# Reading a Nanobody's Interface with KhpA, Variant by Variant

The target is the bacterial RNA-binding protein KhpA, and the binder is a nanobody. Residues are numbered sequentially along each chain as shown.

Target, KhpA: MQDILSYVIKNIVTTPADVKIEEVIDETGTTTYLVTVNPSDVGRIIGKEGKVIKAIRTIMRVIAIQKGVHVRVSVVSESEDNQNSTPVEEQVAVETEDSLNVEV

Binder, starting design: QVQLVESGGGLVQAGDSLRLSCAASGRTASTGYWGWFRQALGKEREFVAVILKVSGVPYYTDSVKGRFTISRDNAKNTVYLQMNSLKPEDTAVYYCARNDGPSNTIRLSDSGFDYWGQGTQVTVSS

Here is the predicted structure of the unmutated complex.
């Protein structure tokens, strides 16, 4: 799943070399992919009205259902120094959809 | 051997802030991640926040987003949790934890962390 997400993201952004994907696996086995891109590419990943990130999440949800796993995709804020955590500053995509597909 | 010691806990009122610190003694590992967990009376220990040592990328549980900030100081072998806008439901024993592996994958279960602190009490009164 990480490889698919990475491939899609790298083909959307203008700076593929800056793409990093890290994963967090919680105690229930739900995997959250933390997507870091060049700050200038954040808008491309989100898209107008969030359409691009929503499409990415939909594809990942379909794959997750086929594999019988739960996944979330989150776009990480590349704040000014990246050394300190910032809660939700630029993560418009933080509204991870737990819609009907995830609950099935 | 690595030992983790939390500090900065205490009794505060709702709306107050606290800053927790966790200093590690012993080996400094350049990779892996730090975490904070908490356990309220009568409940299971739950994940609060994690930060990767190298990239500094943080991840939070939903209930603390926008209020808590995790940070680290690699030179001091220390992790911090800045807790703002505290609520009574934040009352718990807070534990720091550390993983020292090579990791793009963070595991929030007990097995995902190599070392655990003894905990520090945070009590938020209304």
């Amino acid at each position: 799943m990480q490889d698919i997400l990475s491939y899609v993201i790298k083909n959307i952004v203008t700076t593929p070399a800056d793409v990093k994907i890290e994963e967090v696996i919680d105690e229930t086995g739900t995997t959250t992919y933390l997507v870091t891109v060049n700050p200038s590419d954040v808008g491309r990943i989100i898209g107008k009205e969030g359409k691009v990130i929503k499409a990415i999440r939909t594809i990942m949800r379909v794959i997750a259902i086929q594999k019988g796993v739960h996944v979330r995709v989150s776009v990480v804020s590349e704040s000014e120094d990246n050394q300190n955590s910032t809660p939700v500053e630029e993560q418009v995509a933080v509204e991870t959809e737990d819609s009907l597909n995830v609950e099935v | 051997q690595v030992q983790l010691v939390e500090s900065g806990g205490g009794l505060v009122q709702a709306g107050d802030s606290l800053r927790l610190s966790c200093a590690a003694s012993g080996r400094t590992a350049s990779t892996g991640y730090w975490g904070w967990f908490r356990q309220a009376l009568g409940k299971e220990r739950e994940f609060v926040a994690v930060i990767l040592k190298v990239s500094g990328v943080p991840y939070y549980t939903d209930s603390v987003k926008g209020r808590f900030t995790i940070s680290r100081d690699n030179a001091k072998n220390t992790v911090y949790l800045q807790m703002n806008s505290l609520k009574p439901e934040d009352t718990a024993v807070y534990y720091c934890a550390r993983n020292d592996g090579p990791s793009n994958t963070i595991r929030l279960s007990d097995s995902g962390f190599d070392y655990w602190g003894q905990g520090t009490q945070v009590t938020v009164s209304s």

Structures and outcomes alike were computed, not measured, so every binding effect described here is a prediction.

## 1. p.Pro58Gln and p.Asn104Lys

With p.Pro58Gln and p.Asn104Lys in place, the binder was predicted to bind the target worse than the current lead, here the starting design, which was kept. Pro58, in CDR2, had no steady contact with the target. Asn104, in CDR3, only grazed target Glu22 and Glu23. A lysine might seem suited to those two acids, but neither new side chain settled into a reliable modelled position, so the contacts don't explain the loss.

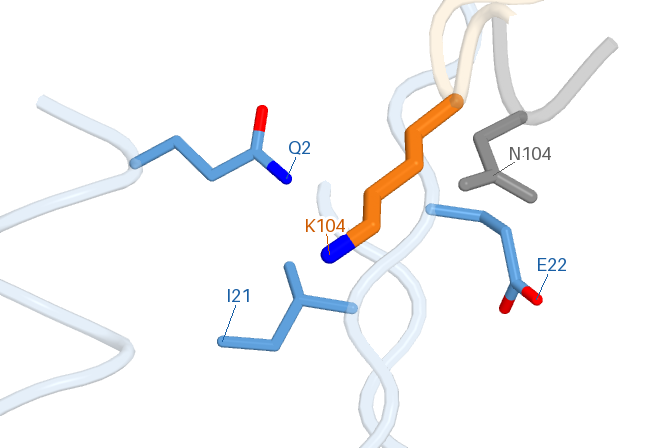
p.Asn104Lys in the binder, with the old side chain in gray, the new one in orange and target residues Gln2, Ile21 and Glu22 in blue. Throughout, dashed lines are the polar contacts of just the one model drawn; the text counts only contacts that most of the models share.

## 2. p.Leu52Lys and p.Ile106Pro

Predicted binding affinity following p.Leu52Lys and p.Ile106Pro turned out far lower, and the current lead stayed as it was. Leu52, in CDR2, had packed against target Glu22. Ile106, in CDR3, had paired backbone to backbone with target Glu23 and Ile25 while its side chain rested on Val24. Neither replacement could be placed reliably. Proline's backbone is poorly suited to hydrogen bonding, which may have cost the pairing, though the two changes were not separated.

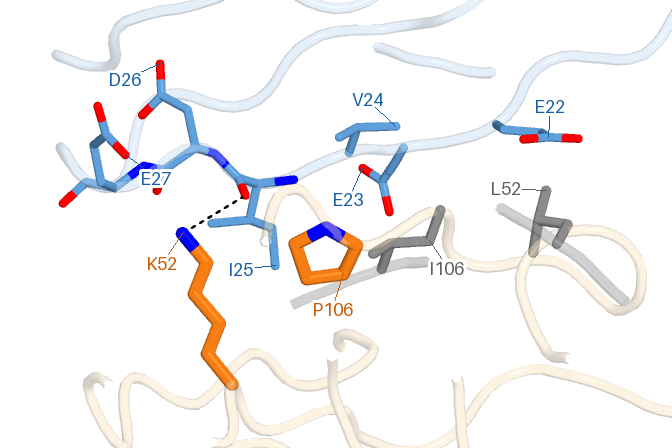
p.Leu52Lys and p.Ile106Pro in the binder, near target residues Glu22, Glu23, Val24, Ile25, Asp26 and Glu27.

## 3. p.Asn104Tyr and p.Ser109Ala

This variant carried p.Asn104Tyr and p.Ser109Ala, and its predicted verdict was destabilizing for binding, so the current lead was kept. Both positions lie in CDR3 and began with only marginal contacts: Asn104 with target Glu22 and Glu23, Ser109 with target Glu27. Tyrosine brought a large aromatic ring and alanine removed a hydroxyl, but the model found no dependable placement for either. The reason for the decline remains open.

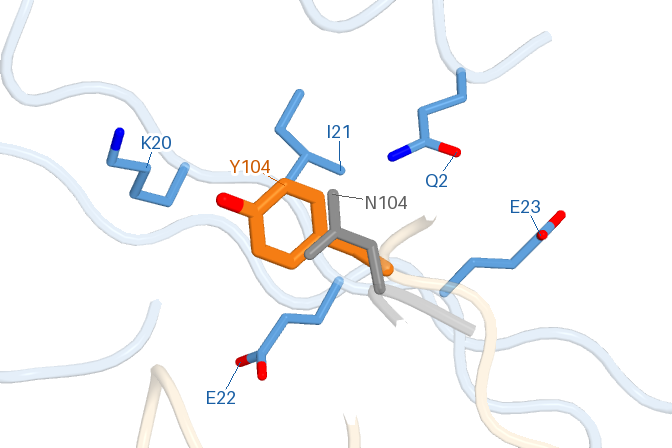
p.Asn104Tyr in the binder, near target residues Gln2, Lys20, Ile21, Glu22 and Glu23.

## 4. p.Asn104Leu and p.Asp110Pro

The predicted affinity of the p.Asn104Leu and p.Asp110Pro variant for the target increased, and it became the current lead. Leu104 now packed against target Ile21 and Glu22 and paired through its backbone with Glu23, where asparagine had made only slight contact. Asp110, also in CDR3, had sat near target Glu27, which is also negative; Pro110 made no steady contact.

The binder shifted too. Val54 gained packing on target Glu22, Ser55 on Val76 and Val57 on Leu34, while Leu108 gave up Ile25. New nonpolar packing, relief of like charge, or both may have helped; the pair cannot tell them apart.

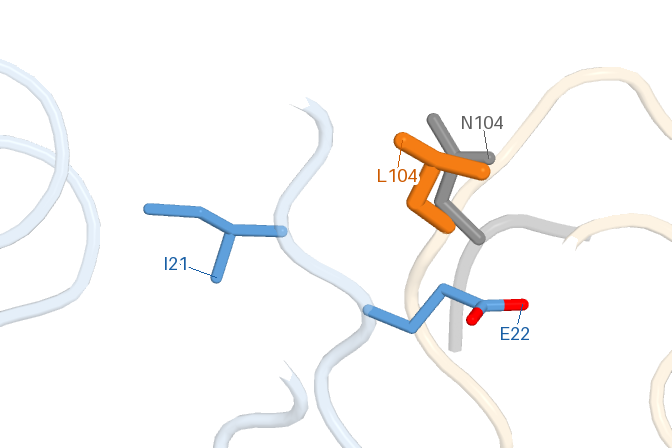
p.Asn104Leu in the binder, near target residues Ile21 and Glu22.

## 5. p.Val54Phe and p.Leu108Met

Predicted binding strength for the p.Val54Phe and p.Leu108Met variant seemed level with the current lead, which was retained. In CDR2, Phe54 kept Val54's packing on target Lys20 and Glu22, added Thr36, and formed a backbone hydrogen bond to Glu22. In CDR3, Met108 preserved all of Leu108's contacts: packing on target Val24 and Asp26, and backbone pairing with Ile25. Elsewhere, Ser55 lost Val76 and Tyr59 lost Leu34, which may have offset the gains.

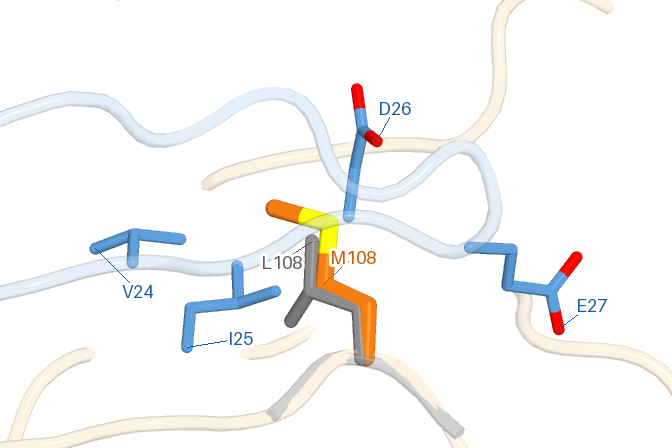
p.Leu108Met in the binder, near target residues Val24, Ile25, Asp26 and Glu27.

## 6. p.Gly32Ala and p.Ile106Leu

Together, p.Gly32Ala and p.Ile106Leu probably improved binding, according to the prediction, and this variant became the current lead. Position 32, in CDR1, had no steady target contact before or after. Leu106 kept the backbone pairing with target Glu23 and Ile25 but lost the side-chain packing on Val24.

The visible gains lay elsewhere: Tyr33 formed a hydrogen bond to target Glu22, Lys53 formed one to Glu22 through its backbone, and Thr105 packed on Glu23. Tyr59 lost Val24. Small adjustments of the loops may explain the gain, but neither change can be credited alone.

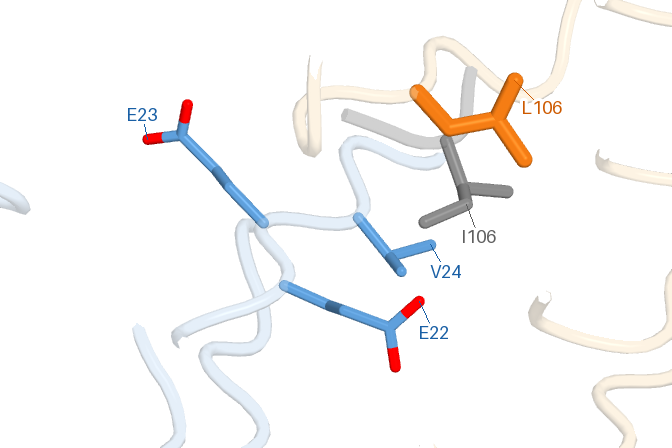
p.Ile106Leu in the binder, near target residues Glu22, Glu23 and Val24.

## 7. p.Leu52Ile and p.Leu104Phe

With p.Leu52Ile and p.Leu104Phe in place, the binder was predicted to bind the target far worse, so the current lead remained. Ile52 kept target Glu22 and Leu34 but lost Val24. Phe104 exchanged Lys20 and Ile21 for Glu22, though its backbone pairing with Glu23 survived. The binder shifted, and the hydrogen bonds from Lys53 and Ser55 to target Glu22 disappeared, as did Val57's packing on Leu34. The bulkier ring may not fit where Leu104 sat.

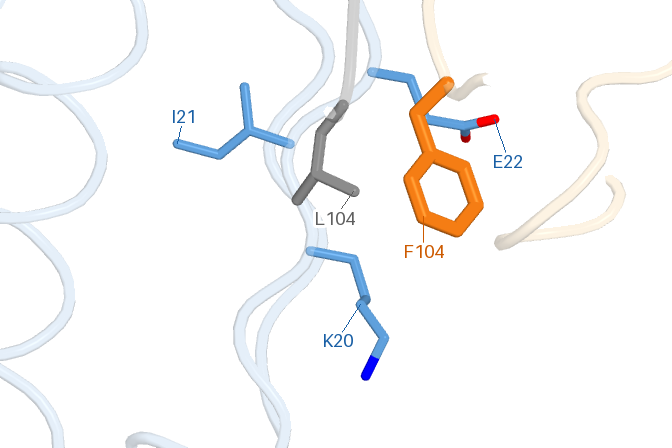
p.Leu104Phe in the binder, near target residues Lys20, Ile21 and Glu22.

## 8. p.Leu52Val and p.Arg107Leu

Predicted binding affinity following p.Leu52Val and p.Arg107Leu turned out lower, and the current lead was kept. Val52 still packed on target Glu22 and Leu34 but no longer on Val24. In CDR3, Leu107 kept Arg107's packing on target Ile25. The binder's position also shifted. Valine is smaller than leucine, so reduced packing at position 52 may have contributed.

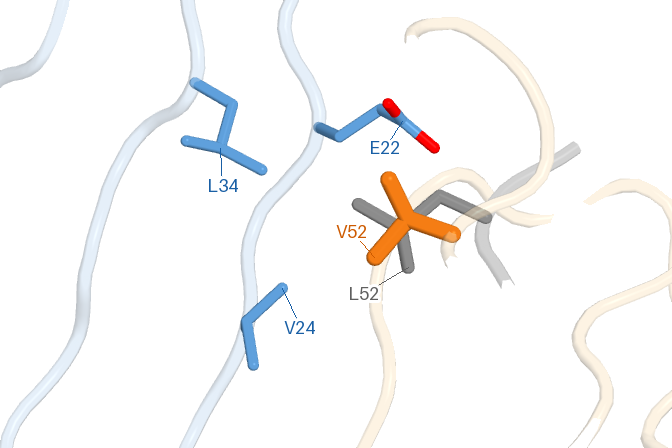
p.Leu52Val in the binder, near target residues Glu22, Val24 and Leu34.

## 9. p.Leu104Asn and p.Leu106Val

This variant carried p.Leu104Asn and p.Leu106Val, and its predicted verdict was strongly destabilizing for binding; the current lead stood. Asn104 kept the backbone pairing with target Glu23 but lost the packing on Lys20 and Ile21. Val106 kept its own backbone pairing and gained Val24. Tyr59 also gained Val24 and Thr105 gained Ile25, while Tyr33 lost its hydrogen bond to Glu22 and Val54 lost Thr36. Polar asparagine probably replaces leucine's nonpolar packing poorly.

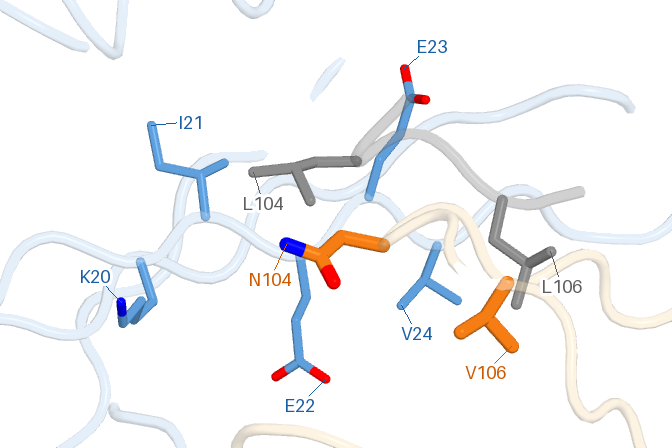
p.Leu104Asn and p.Leu106Val in the binder, near target residues Lys20, Ile21, Glu22, Glu23 and Val24.

## 10. p.Leu104Asn and p.Leu106Ile

The predicted affinity of the p.Leu104Asn and p.Leu106Ile variant for the target decreased sharply, leaving the current lead in place. This time the side chain of Asn104 formed a hydrogen bond to the backbone of target Ile21, and the backbone pairing with Glu23 held. Ile106 kept its pairing and packed on Val24. The binder shifted, with the same gains and losses elsewhere as in the previous variant. One polar bond apparently did not make up for the lost leucine packing.

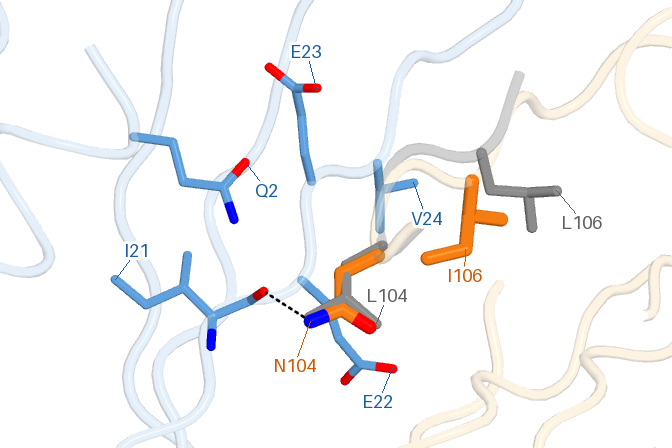
p.Leu104Asn and p.Leu106Ile, with the old binder laid onto the new pose, near target residues Gln2, Ile21, Glu22, Glu23 and Val24.

## 11. p.Val54Met and p.Tyr59Leu

Predicted binding strength for the p.Val54Met and p.Tyr59Leu variant seemed level with the current lead, which was not replaced. Both positions are in CDR2. Met54 kept packing on target Lys20 and Glu22 and the backbone hydrogen bond to Glu22, but lost Thr36. Leu59 exchanged target Thr32 and Leu34 for Val24. The binder shifted and Leu104 lost Lys20. Both new side chains are largely nonpolar, which may be why the surface accommodated them.

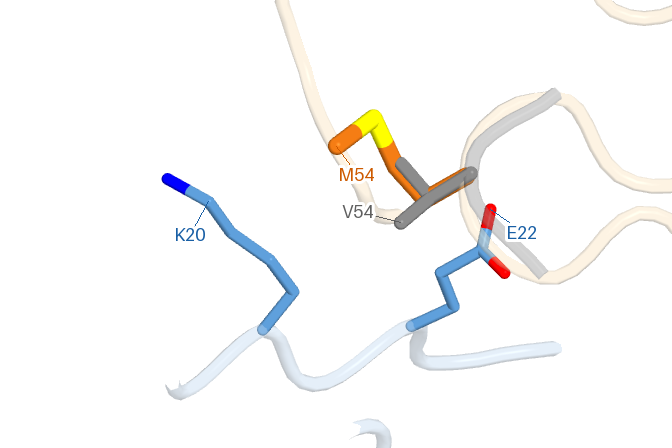
p.Val54Met, with the old binder laid onto the new pose, near target residues Lys20 and Glu22.

## 12. p.Tyr33Phe and p.Leu104Phe

Together, p.Tyr33Phe and p.Leu104Phe probably impaired binding, according to the prediction, so the current lead was kept. Tyr33, in CDR1, had hydrogen bonded to target Glu22; Phe33, without the hydroxyl, made only slight contact there. Phe104 again gave up Lys20 and Ile21 for Glu22 while keeping its backbone pairing with Glu23. Val54 lost Thr36. The missing hydroxyl may have contributed, but its share cannot be separated from that of Phe104.

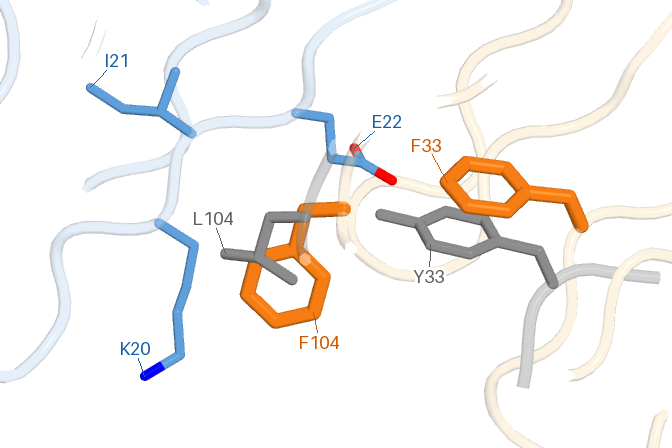
p.Tyr33Phe and p.Leu104Phe in the binder, near target residues Lys20, Ile21 and Glu22.

## 13. p.Ser55Thr and p.Leu106Tyr

With p.Ser55Thr and p.Leu106Tyr in place, the binder was predicted to bind the target worse, and the current lead was unchanged. Thr55, in CDR2, kept a hydrogen bond to target Glu22 and packed on Glu22 and Val76, but lost the backbone hydrogen bond. Tyr106 kept its backbone pairing and added contacts with Glu22 and Val24. Tyr59 and Thr105 also gained packing. Against this, Tyr33 and Lys53 lost hydrogen bonds to Glu22, and Leu52 lost Leu34. The contacts point both ways and do not settle the cause.

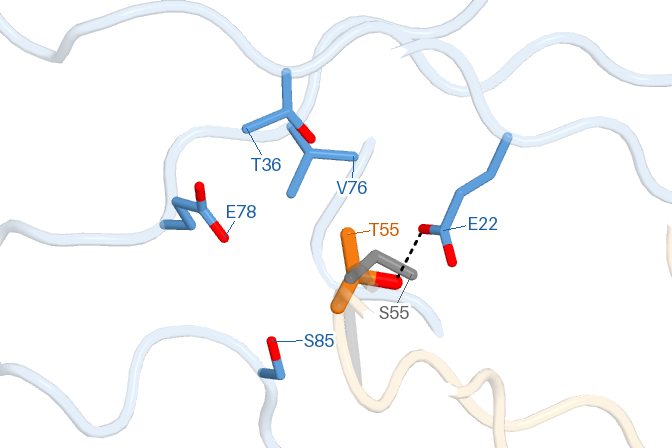
p.Ser55Thr, with the old binder laid onto the new pose, near target residues Glu22, Thr36, Val76, Glu78 and Ser85.

## 14. p.Ser55Phe and p.Arg107Gln

Predicted binding affinity following p.Ser55Phe and p.Arg107Gln turned out far lower, so the current lead was retained. Phe55 lost both of serine's hydrogen bonds to target Glu22 and its packing on Val76, resting on Thr36 and Glu78 instead. Gln107 kept the contact with Ile25. Tyr59 gained Val24, but Leu52 lost Glu22, Val57 lost Leu34 and Leu104 lost Lys20. A large, nonpolar ring is probably a poor substitute for a small, polar serine here.

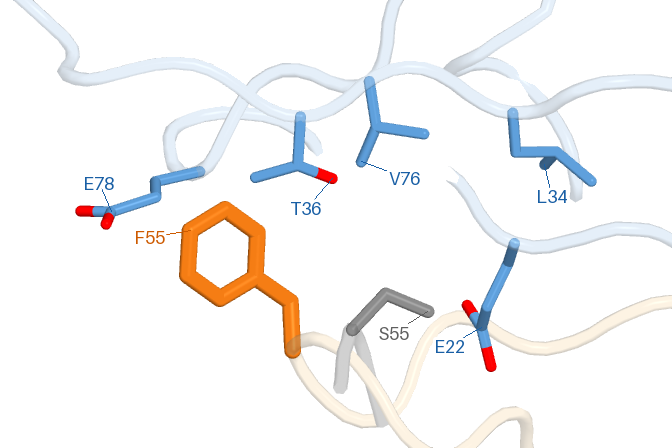
p.Ser55Phe in the binder, near target residues Glu22, Leu34, Thr36, Val76 and Glu78.

## 15. p.Leu104Arg and p.Arg107Leu

This variant carried p.Leu104Arg and p.Arg107Leu, and its predicted verdict was strongly destabilizing for binding; the current lead was kept. Arg104 packed on target Lys20 and Glu22, losing Ile21, while its backbone pairing with Glu23 persisted. Leu107 still packed on Ile25. The binder shifted and Val54 lost Thr36. Placing a positive arginine beside the positive Lys20 may have been unfavorable.

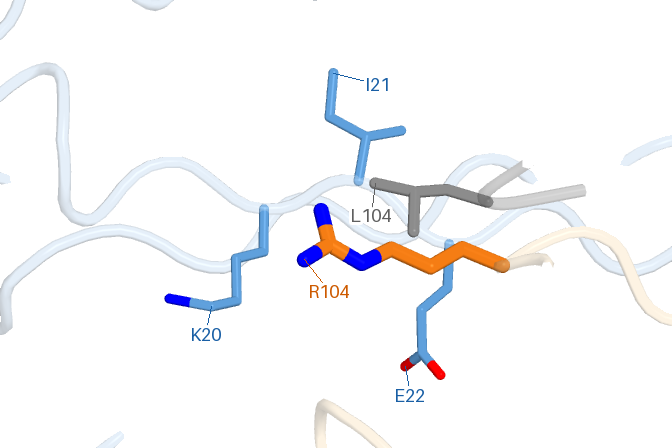
p.Leu104Arg in the binder, near target residues Lys20, Ile21 and Glu22.

## 16. p.Ser55Asp and p.Tyr59Arg

The predicted affinity of the p.Ser55Asp and p.Tyr59Arg variant for the target decreased greatly, and the current lead was not replaced. Ser55 had hydrogen bonded to target Glu22 and packed on Val76; Tyr59 had packed on Thr32 and Leu34. Neither new side chain had a trustworthy modelled position. Aspartate would bring negative charge toward Glu22, a plausible but unproven reason for the loss.

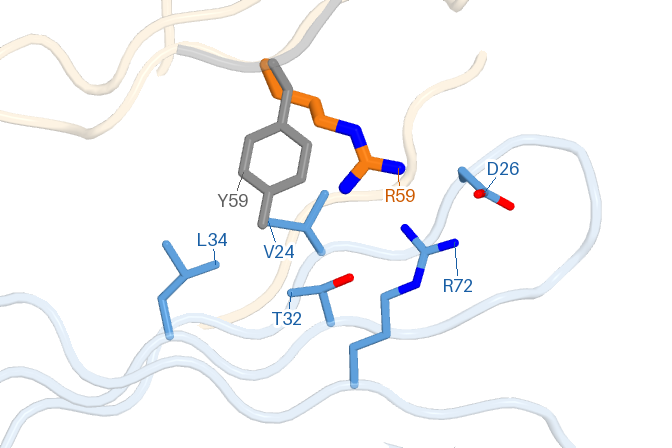
p.Tyr59Arg, with the variant laid onto the earlier design's pose, near target residues Val24, Asp26, Thr32, Leu34 and Arg72.

## The final design

The overall best was the variant with p.Gly32Ala and p.Ile106Leu, built on p.Asn104Leu and p.Asp110Pro. It was predicted to bind far better than the starting design, with moderate confidence in its modelled interface.

Binder, final design: QVQLVESGGGLVQAGDSLRLSCAASGRTASTAYWGWFRQALGKEREFVAVILKVSGVPYYTDSVKGRFTISRDNAKNTVYLQMNSLKPEDTAVYYCARNDGPSLTLRLSPSGFDYWGQGTQVTVSS

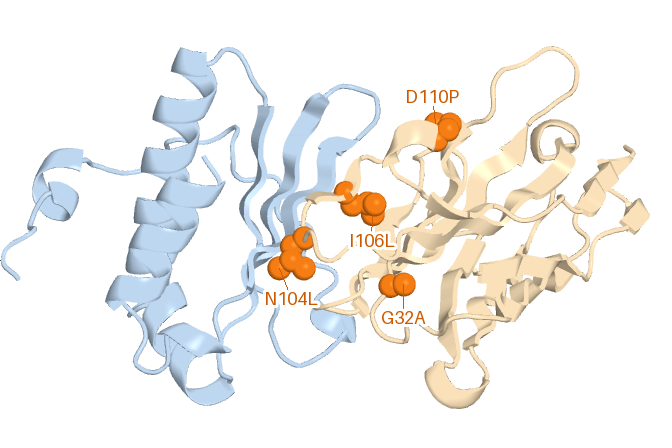
The whole final complex, with the target in pale blue, the binder in pale orange and the side chains that differ from the start as orange spheres.

## What this target wants from a binder

The predictions favor a nonpolar CDR3 contact at position 104, beside target Lys20 and Ile21. Leucine did best there; lysine, tyrosine, phenylalanine, asparagine and arginine all appeared in weaker variants, though always with a second change. At 106, leucine belonged to the best design. The backbone pairing with target Glu23 and Ile25 also survived with isoleucine, valine and tyrosine, so pairing alone did not secure strong predicted binding. Proline there is best avoided.

In CDR2, the predictions favor leucine at 52, since lysine, isoleucine and valine all came with losses, and a small, polar serine at 55, facing target Glu22. Threonine, phenylalanine and aspartate at 55 all accompanied declines. Position 54 seems more forgiving of nonpolar side chains: valine, phenylalanine and methionine gave similar results. Tyrosine or leucine at 59 appears acceptable, as does leucine or methionine at 108. In CDR1, Tyr33 is worth keeping for its modelled hydrogen bond to Glu22.

Near target Glu22, Glu23 and Glu27, added negative charge looks unwise, yet positive charge was no easy remedy: lysine and arginine at 104 both fared poorly. Since every variant combined two changes, these remain preferences to test one at a time.